The starting design was a nanobody directed against a DUF3247 domain-containing protein from Xanthomonadaceae. Residues are numbered sequentially along each chain, not by an antibody scheme.

Target: MQGSHQETRMSQQPPTLVTSRDAVAKIEHWITLLDDEAIVRVTRDSDVVEGVVAVRPTIEAFRNDAGEEGHNALLRLDAVEPRQTPQYVWLSDVRDIERLGTD

Starting design: EVQLVESGGGTVQPGGSLRLSCEVSGTTLSITSQGWDRQAPGKQRELVATILLNGTLLYADSVKGRFAISRDKDKNTVYLEMNNLKPEDTAVYYCDVYEIDKPRNTLTESWGQGTQVTVSS

The predicted pose of the binder on its target:
Amino acid sequence: MQGSHQETRMSQQPPTLVTSRDAVAKIEHWITLLDDEAIVRVTRDSDVVEGVVAVRPTIEAFRNDAGEEGHNALLRLDAVEPRQTPQYVWLSDVRDIERLGTD
Amino acid sequence: EVQLVESGGGTVQPGGSLRLSCEVSGTTLSITSQGWDRQAPGKQRELVATILLNGTLLYADSVKGRFAISRDKDKNTVYLEMNNLKPEDTAVYYCDVYEIDKPRNTLTESWGQGTQVTVSS
Repeated sequence: MQGSHQETRMSQQPPTLVTSRDAVAKIEHWITLLDDEAIVRVTRDSDVVEGVVAVRPTIEAFRNDAGEEGHNALLRLDAVEPRQTPQYVWLSDVRDIERLGTD
Repeated sequence: EVQLVESGGGTVQPGGSLRLSCEVSGTTLSITSQGWDRQAPGKQRELVATILLNGTLLYADSVKGRFAISRDKDKNTVYLEMNNLKPEDTAVYYCDVYEIDKPRNTLTESWGQGTQVTVSS
């Protein structure tokens, strides 16, 4: 089962099921900075990644094996350099986002 | 100064219904994300329902199909309709709004003092 000219994203499990209002609001806040084609620097606890926002992420519901539901959003950053692979970032992991420009 | 005043709480039997209201002043609903949280004694505060900035509605799994969040922009008021109430829904319910100041990259929360909902068998 293979997709069209658009790459079909494989289903992934988030590291955290976000269930609190303040955590959802923080993810919503991050999304406001993540326009398509924006060049961003994303800081997580352990690293910093930079790239081009492939598409504005959306908050979605996810369910774990125990049947618990929570929310999260997955960001795809395309490489600024042609030879680098895209990076994927769960917005629950984000400490800060800096806009560097627009592609 | 943003102020939020919740009302509509009370005591009902299991299976009953309540409608909570939250009058907001000092900001407008069109520029905020609004929501309802609840906190039962000895438990952490949890999300019940949210209206995101883009208008998308989110609900906690435990209230889906029973609760409905809505708003009236003319009255600057947020509502929570609660149906088929269960003892597990007993909590203080808080209305909140989040204002996002995109140029300053800041997120500001304002909340009310809460309204008690008690579902007793």

All structures and effects on binding described here were computed, not measured.

The nanobody sat against a target helix. Its S33, D37, L47, T50, D96 and Y98 surrounded the target's R21, while CDR3 lay along target A25, K26, E28 and H29. CDR2 reached target E28, I59 and H71, and framework D61 and K64 formed salt bridges with target R63 and E69. Each mutant was compared with the parent sequence, meaning the best design up to that point.

## Mutant 1: L58W

L58W enlarged a CDR2 leucine that rested against the target's H71. Predicted affinity was far lower, and no reliable binding pose emerged. The indole ring was probably too bulky for this spot.

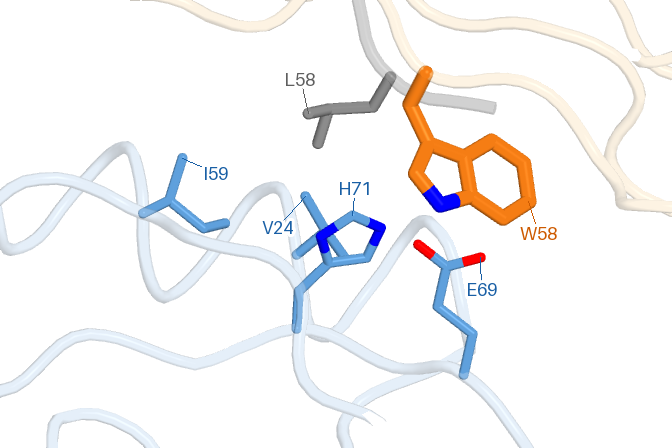
L58W near target V24, I59, E69 and H71, with the old side chain gray, the new one orange and target residues blue. In every panel, a dashed line is a polar contact in that particular model; the text follows the consensus of the predictions, so the two can differ.

## Mutant 2: T50R

T50R replaced a CDR2 threonine that packed against target R21. The mutant was predicted to bind much more weakly and had no dependable pose. A second arginine would plausibly both crowd and repel the target's.

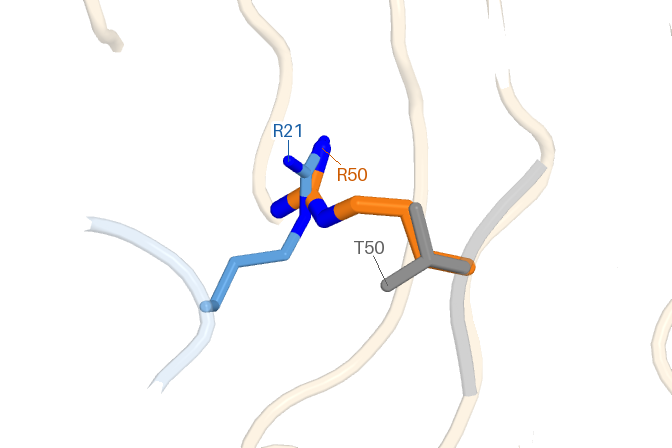
T50R, overlaid on the parent's pose, beside target R21.

## Mutant 3: N54Y

In CDR2, N54 only grazed the target's E28. With N54Y, predicted affinity was much lower and the placement became uncertain. So faint an original contact does little to explain the loss.

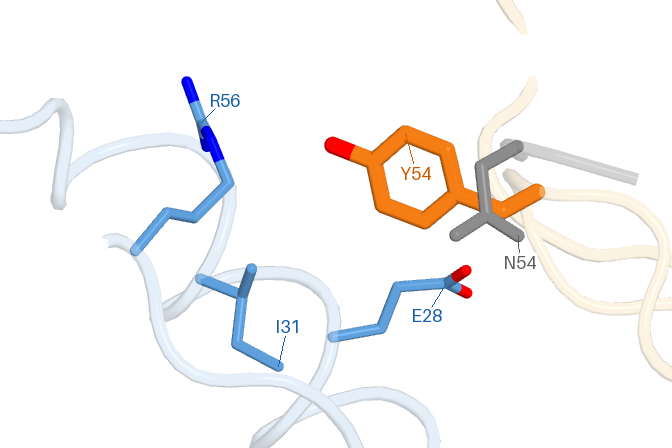
N54Y with target E28, I31 and R56.

## Mutant 4: V97A

V97A shortened a CDR3 residue with no lasting target contact. Predicted affinity fell sharply, and no convincing complex formed. The contacts offer no explanation, though the valine may support the nanobody's own fold.

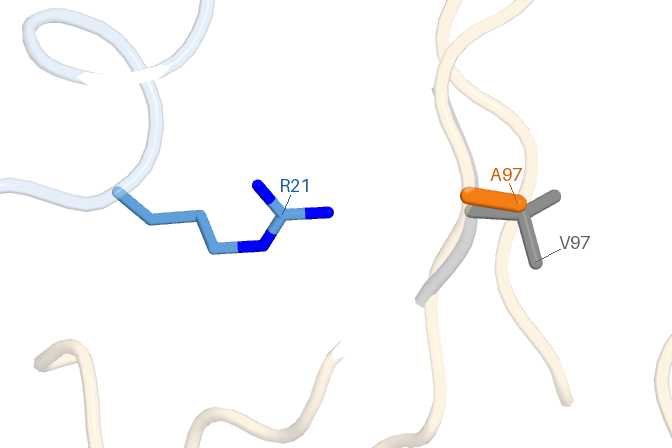
V97A and target R21.

## Mutant 5: T56E and K102P

T56E changed a CDR2 residue that had no consistent target contact, and K102P removed a CDR3 lysine that hydrogen-bonded to the backbone of target T32. The mutant was predicted to bind more tightly and became the parent sequence.

P102 packed against target T32, and E56 brushed target I59. The binder's L58 gained contact with target V24, while L53 stopped packing on target E28. Proline may have stiffened the loop, but the gain cannot be assigned to either change alone.

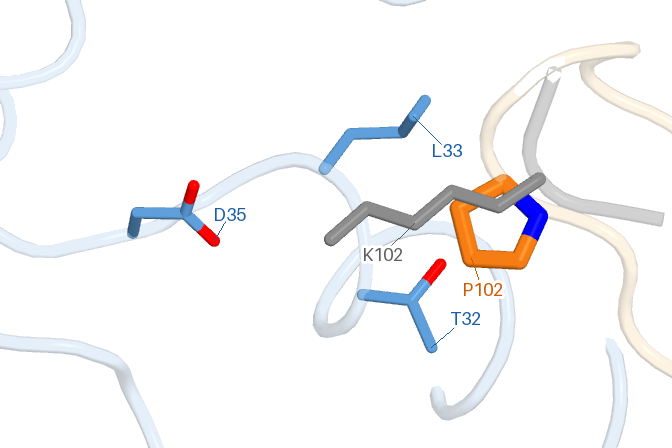
K102P beside target T32, L33 and D35.

## Mutant 6: I100W

CDR3's I100 now lay across target E28, H29 and T32. I100W gave a lower predicted affinity. Tryptophan touched the same residues and the binder's L53 again packed on target E28, but P102 lost target T32. The large ring may have nudged the loop tip away.

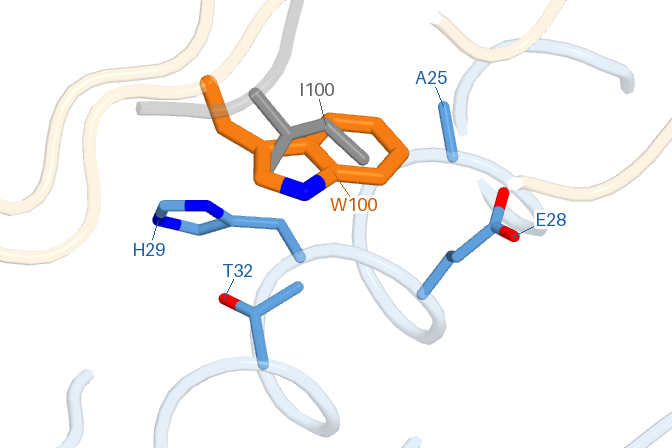
I100W against target A25, E28, H29 and T32.

## Mutant 7: G35H and Y59K

G35H added a side chain to a CDR1 glycine that skimmed target R21, and Y59K replaced a CDR2 tyrosine at the edge of target H71. The pair was predicted to bind far more weakly, with no trustworthy pose. Histidine may have crowded R21, although the lysine could equally be responsible.

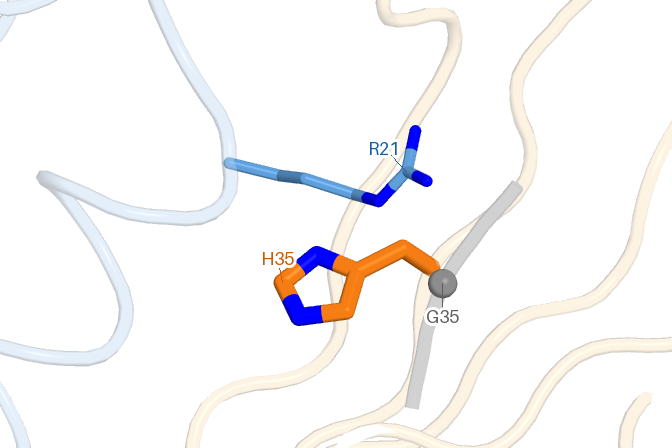
G35H next to target R21.

## Mutant 8: T50V

T50V swapped a hydroxyl for a methyl group in the threonine lying against target R21. Predicted affinity was higher, and the change was carried forward. Valine kept the same contact. Arginine's stem is hydrocarbon, so a nonpolar neighbor of threonine's shape may suit it better.

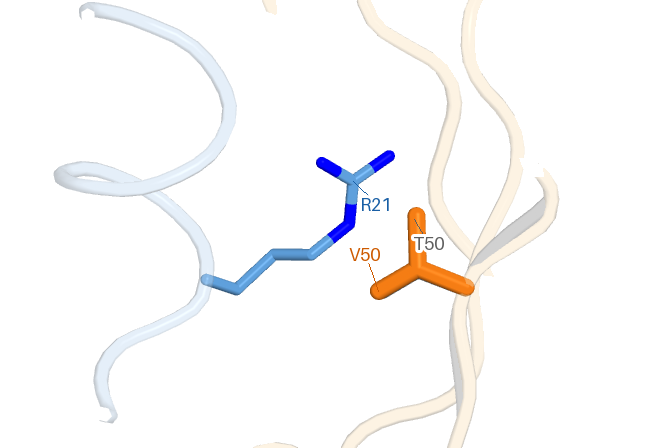
T50V alongside target R21.

## Mutant 9: L58W and D96G

L58W altered the leucine touching target V24 and H71, while D96G removed the binder's CDR3 salt bridge to target R21. Predicted affinity was far lower, and the pose was unreliable. L58W alone had done similar damage in an earlier parent, so the cost of losing the salt bridge remained unknown.

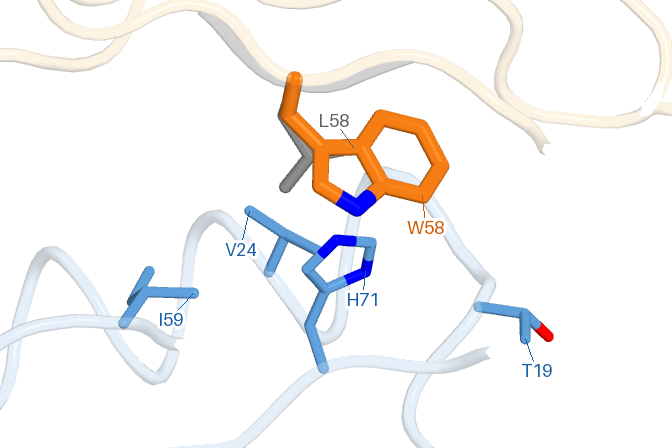
L58W, overlaid on the parent's pose, with target T19, V24, I59 and H71.

## Mutant 10: L107R

L107R put a charge on the CDR3 leucine covering target A25, K26 and H29. This mutant was predicted to bind much more weakly.

R107 formed a salt bridge with target D22, but it lost A25 and lay near the like charge of K26. The binder's Y98 and N105 gained hydrogen bonds to target D22 and target D96, respectively. These polar contacts apparently could not offset the repulsion and lost nonpolar packing.

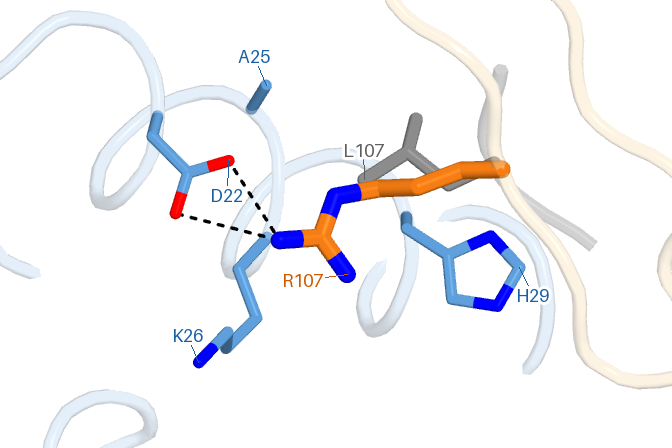
L107R among target D22, A25, K26 and H29.

## Mutant 11: L53F

CDR2's L53 hydrogen-bonded through its backbone to target E28. L53F lowered predicted affinity greatly and left the pose unresolved. Phenylalanine has the same backbone groups, so its ring may have disturbed how the loop sat.

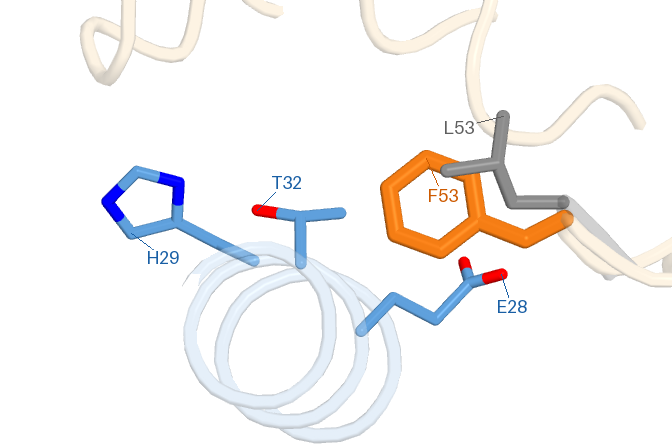
L53F, overlaid on the parent's pose, near target E28, H29 and T32.

## Mutant 12: L52R

L52R replaced the CDR2 leucine nestled against target E28 and I59. Much weaker binding was predicted, without a credible pose. Although arginine could in principle pair with E28, a long, charged side chain probably fitted poorly against I59.

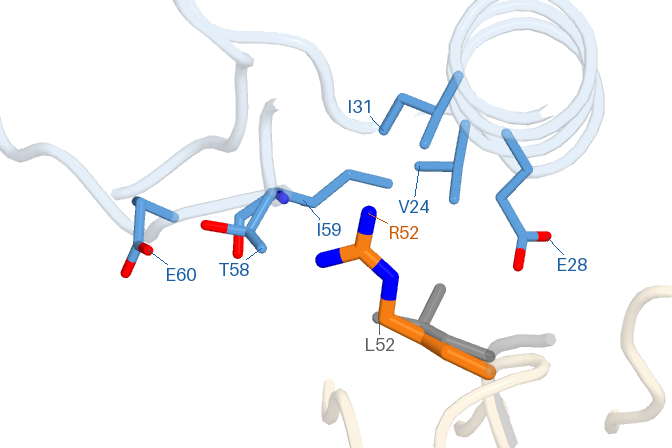
L52R, overlaid on the parent's pose, with target V24, E28, I31 and I59.

## Mutant 13: P102V

P102V exchanged the proline resting on target T32 for another small nonpolar residue. Predicted affinity was lower. Valine made no sustained target contact, suggesting that proline's ring or its restricted backbone held the loop against the helix.

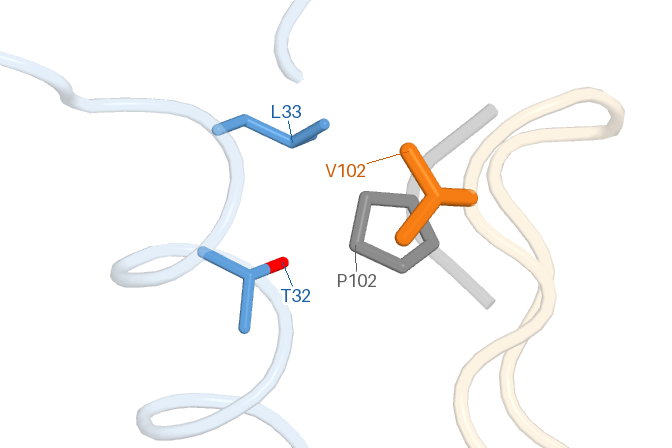
P102V near target T32 and L33.

## Mutant 14: I100F

I100F replaced the isoleucine spanning target E28, H29 and T32. The mutant was predicted to bind more tightly, making it the new parent sequence.

Phenylalanine kept those contacts and, unlike tryptophan, left P102 on target T32. The binder's N105 gained hydrogen bonds to target D96 and the backbone of target I97, while Y98 lost its packing on target D22. A single flat ring may cover this surface well without displacing its neighbors.

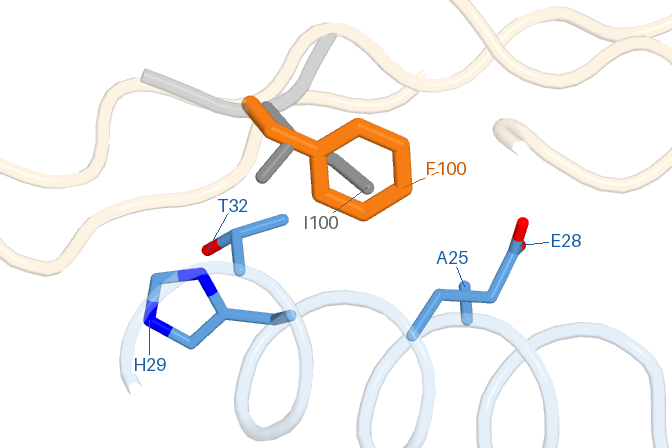
I100F against target A25, E28, H29 and T32.

## Mutant 15: L53N

L53N made the leucine whose backbone bonded to target E28 into a polar residue. Predicted affinity was far lower, and no firm pose was found. Since phenylalanine had also fared badly, the loop may need both leucine's shape and its nonpolar character, something the backbone contact alone does not reveal.

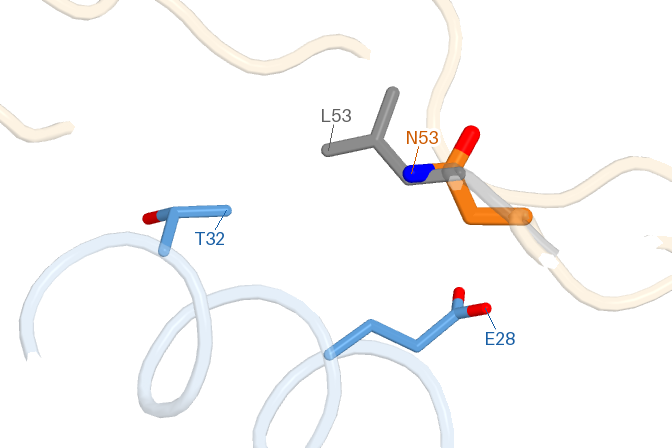
L53N with target E28 and T32.

## Mutant 16: Y98K

Y98K replaced the CDR3 tyrosine packed against target R21 and A25. The mutant was predicted to bind far more weakly and could not be placed with confidence. Losing a broad ring and adding a positive charge beside R21 probably both hurt.

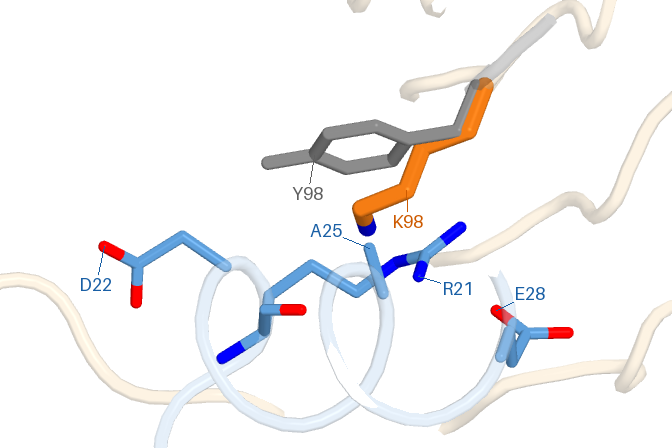
Y98K, overlaid on the parent's pose, with target R21, D22, A25 and E28.

## Mutant 17: V50A

V50A trimmed the valine touching target R21. Predicted affinity came out lower. Alanine still reached R21 and the binder's Y98 regained target D22, but L47 lost target S20. Alanine likely underfilled a space that valine fitted and arginine overfilled.

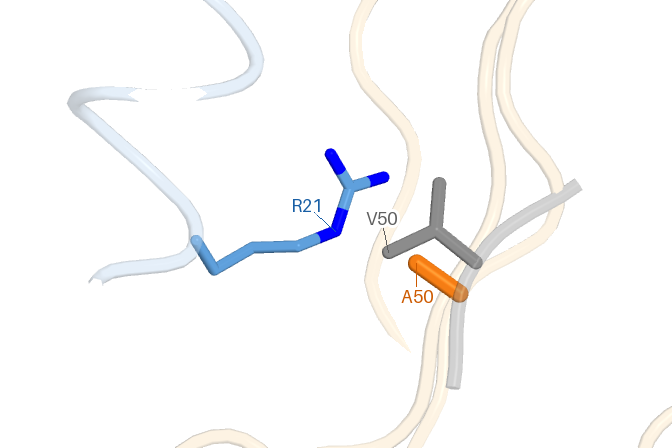
V50A beside target R21.

## Mutant 18: L58F and Y98H

L58F changed the leucine on target V24 and H71, and Y98H changed the tyrosine on target R21 and A25. Together they gave a much lower predicted affinity.

Both new residues kept their partners, and H98 added a hydrogen bond to target R21. The binder's W111 also reached R21, while N105 lost its bond to target D96. These contacts do not account for so large a drop, and either change could have caused it.

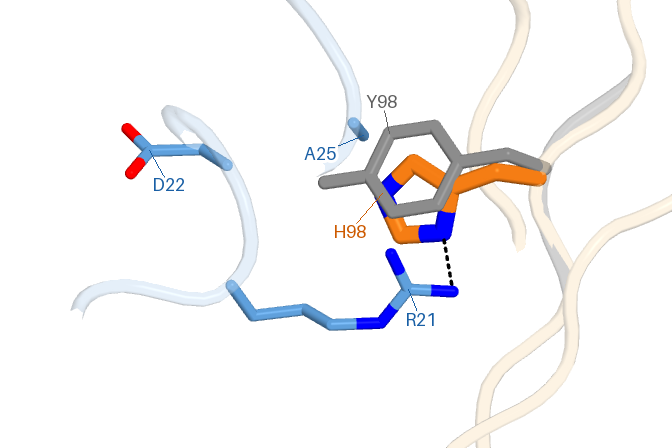
Y98H with target R21, D22 and A25.

## Mutant 19: N54R and D96I

N54R altered a CDR2 residue that by now had no regular target contact, and D96I removed the binder's salt bridge to target R21. Predicted affinity was far lower.

The nanobody shifted, and neither new residue held a contact. Its L47 lost target S20, and L58 lost target V24. Leaving R21 without this charge partner is a plausible cause, but position 54 had also been sensitive on its own.

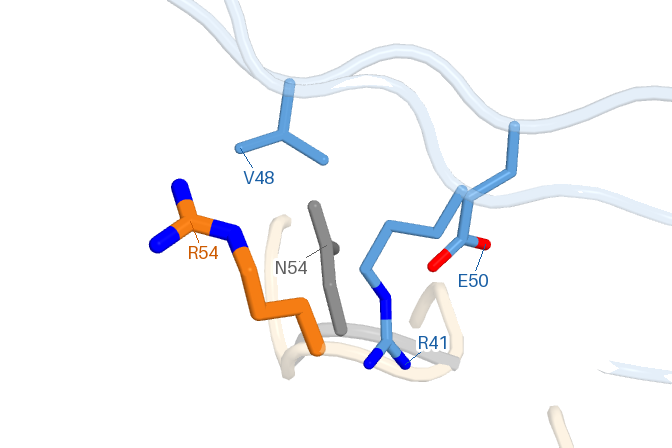
N54R, with the parent binder overlaid on the new pose, and target R41, V48 and E50.

## The final design

Mutant 14 was the best overall. It carried T50V, T56E, I100F and K102P, had a confidently modelled interface, and was predicted to bind far more tightly than the starting design.

Final design: EVQLVESGGGTVQPGGSLRLSCEVSGTTLSITSQGWDRQAPGKQRELVAVILLNGELLYADSVKGRFAISRDKDKNTVYLEMNNLKPEDTAVYYCDVYEFDPPRNTLTESWGQGTQVTVSS

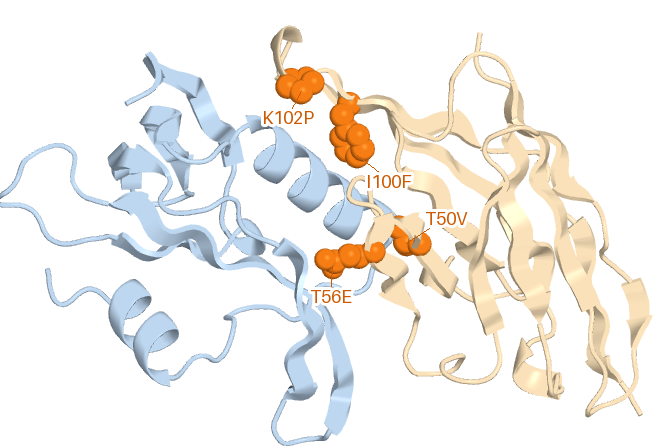
The final complex, with the target pale blue, the binder pale orange and the changed side chains as orange spheres.

## What the target wants

The predictions favored a snug enclosure for target R21, with binder S33 hydrogen-bonding, V50 and Y98 packing, and D96 supplying the opposite charge, although D96 was never changed alone. Further along the helix, they favored nonpolar cover: binder L107 over target A25, K26 and H29, F100 over target E28, H29 and T32, and P102 on target T32. In CDR2, they favored keeping leucine at 52, 53 and 58, facing target E28, I59, V24 and H71.

They disfavored positive charge near target R21 or K26, arginine at binder position 52, tryptophan at 58 or 100, and trimming V50 or V97. Close matches of size and shape counted for more than extra polar contacts, and even residues with little direct contact, such as binder N54, were not free to change.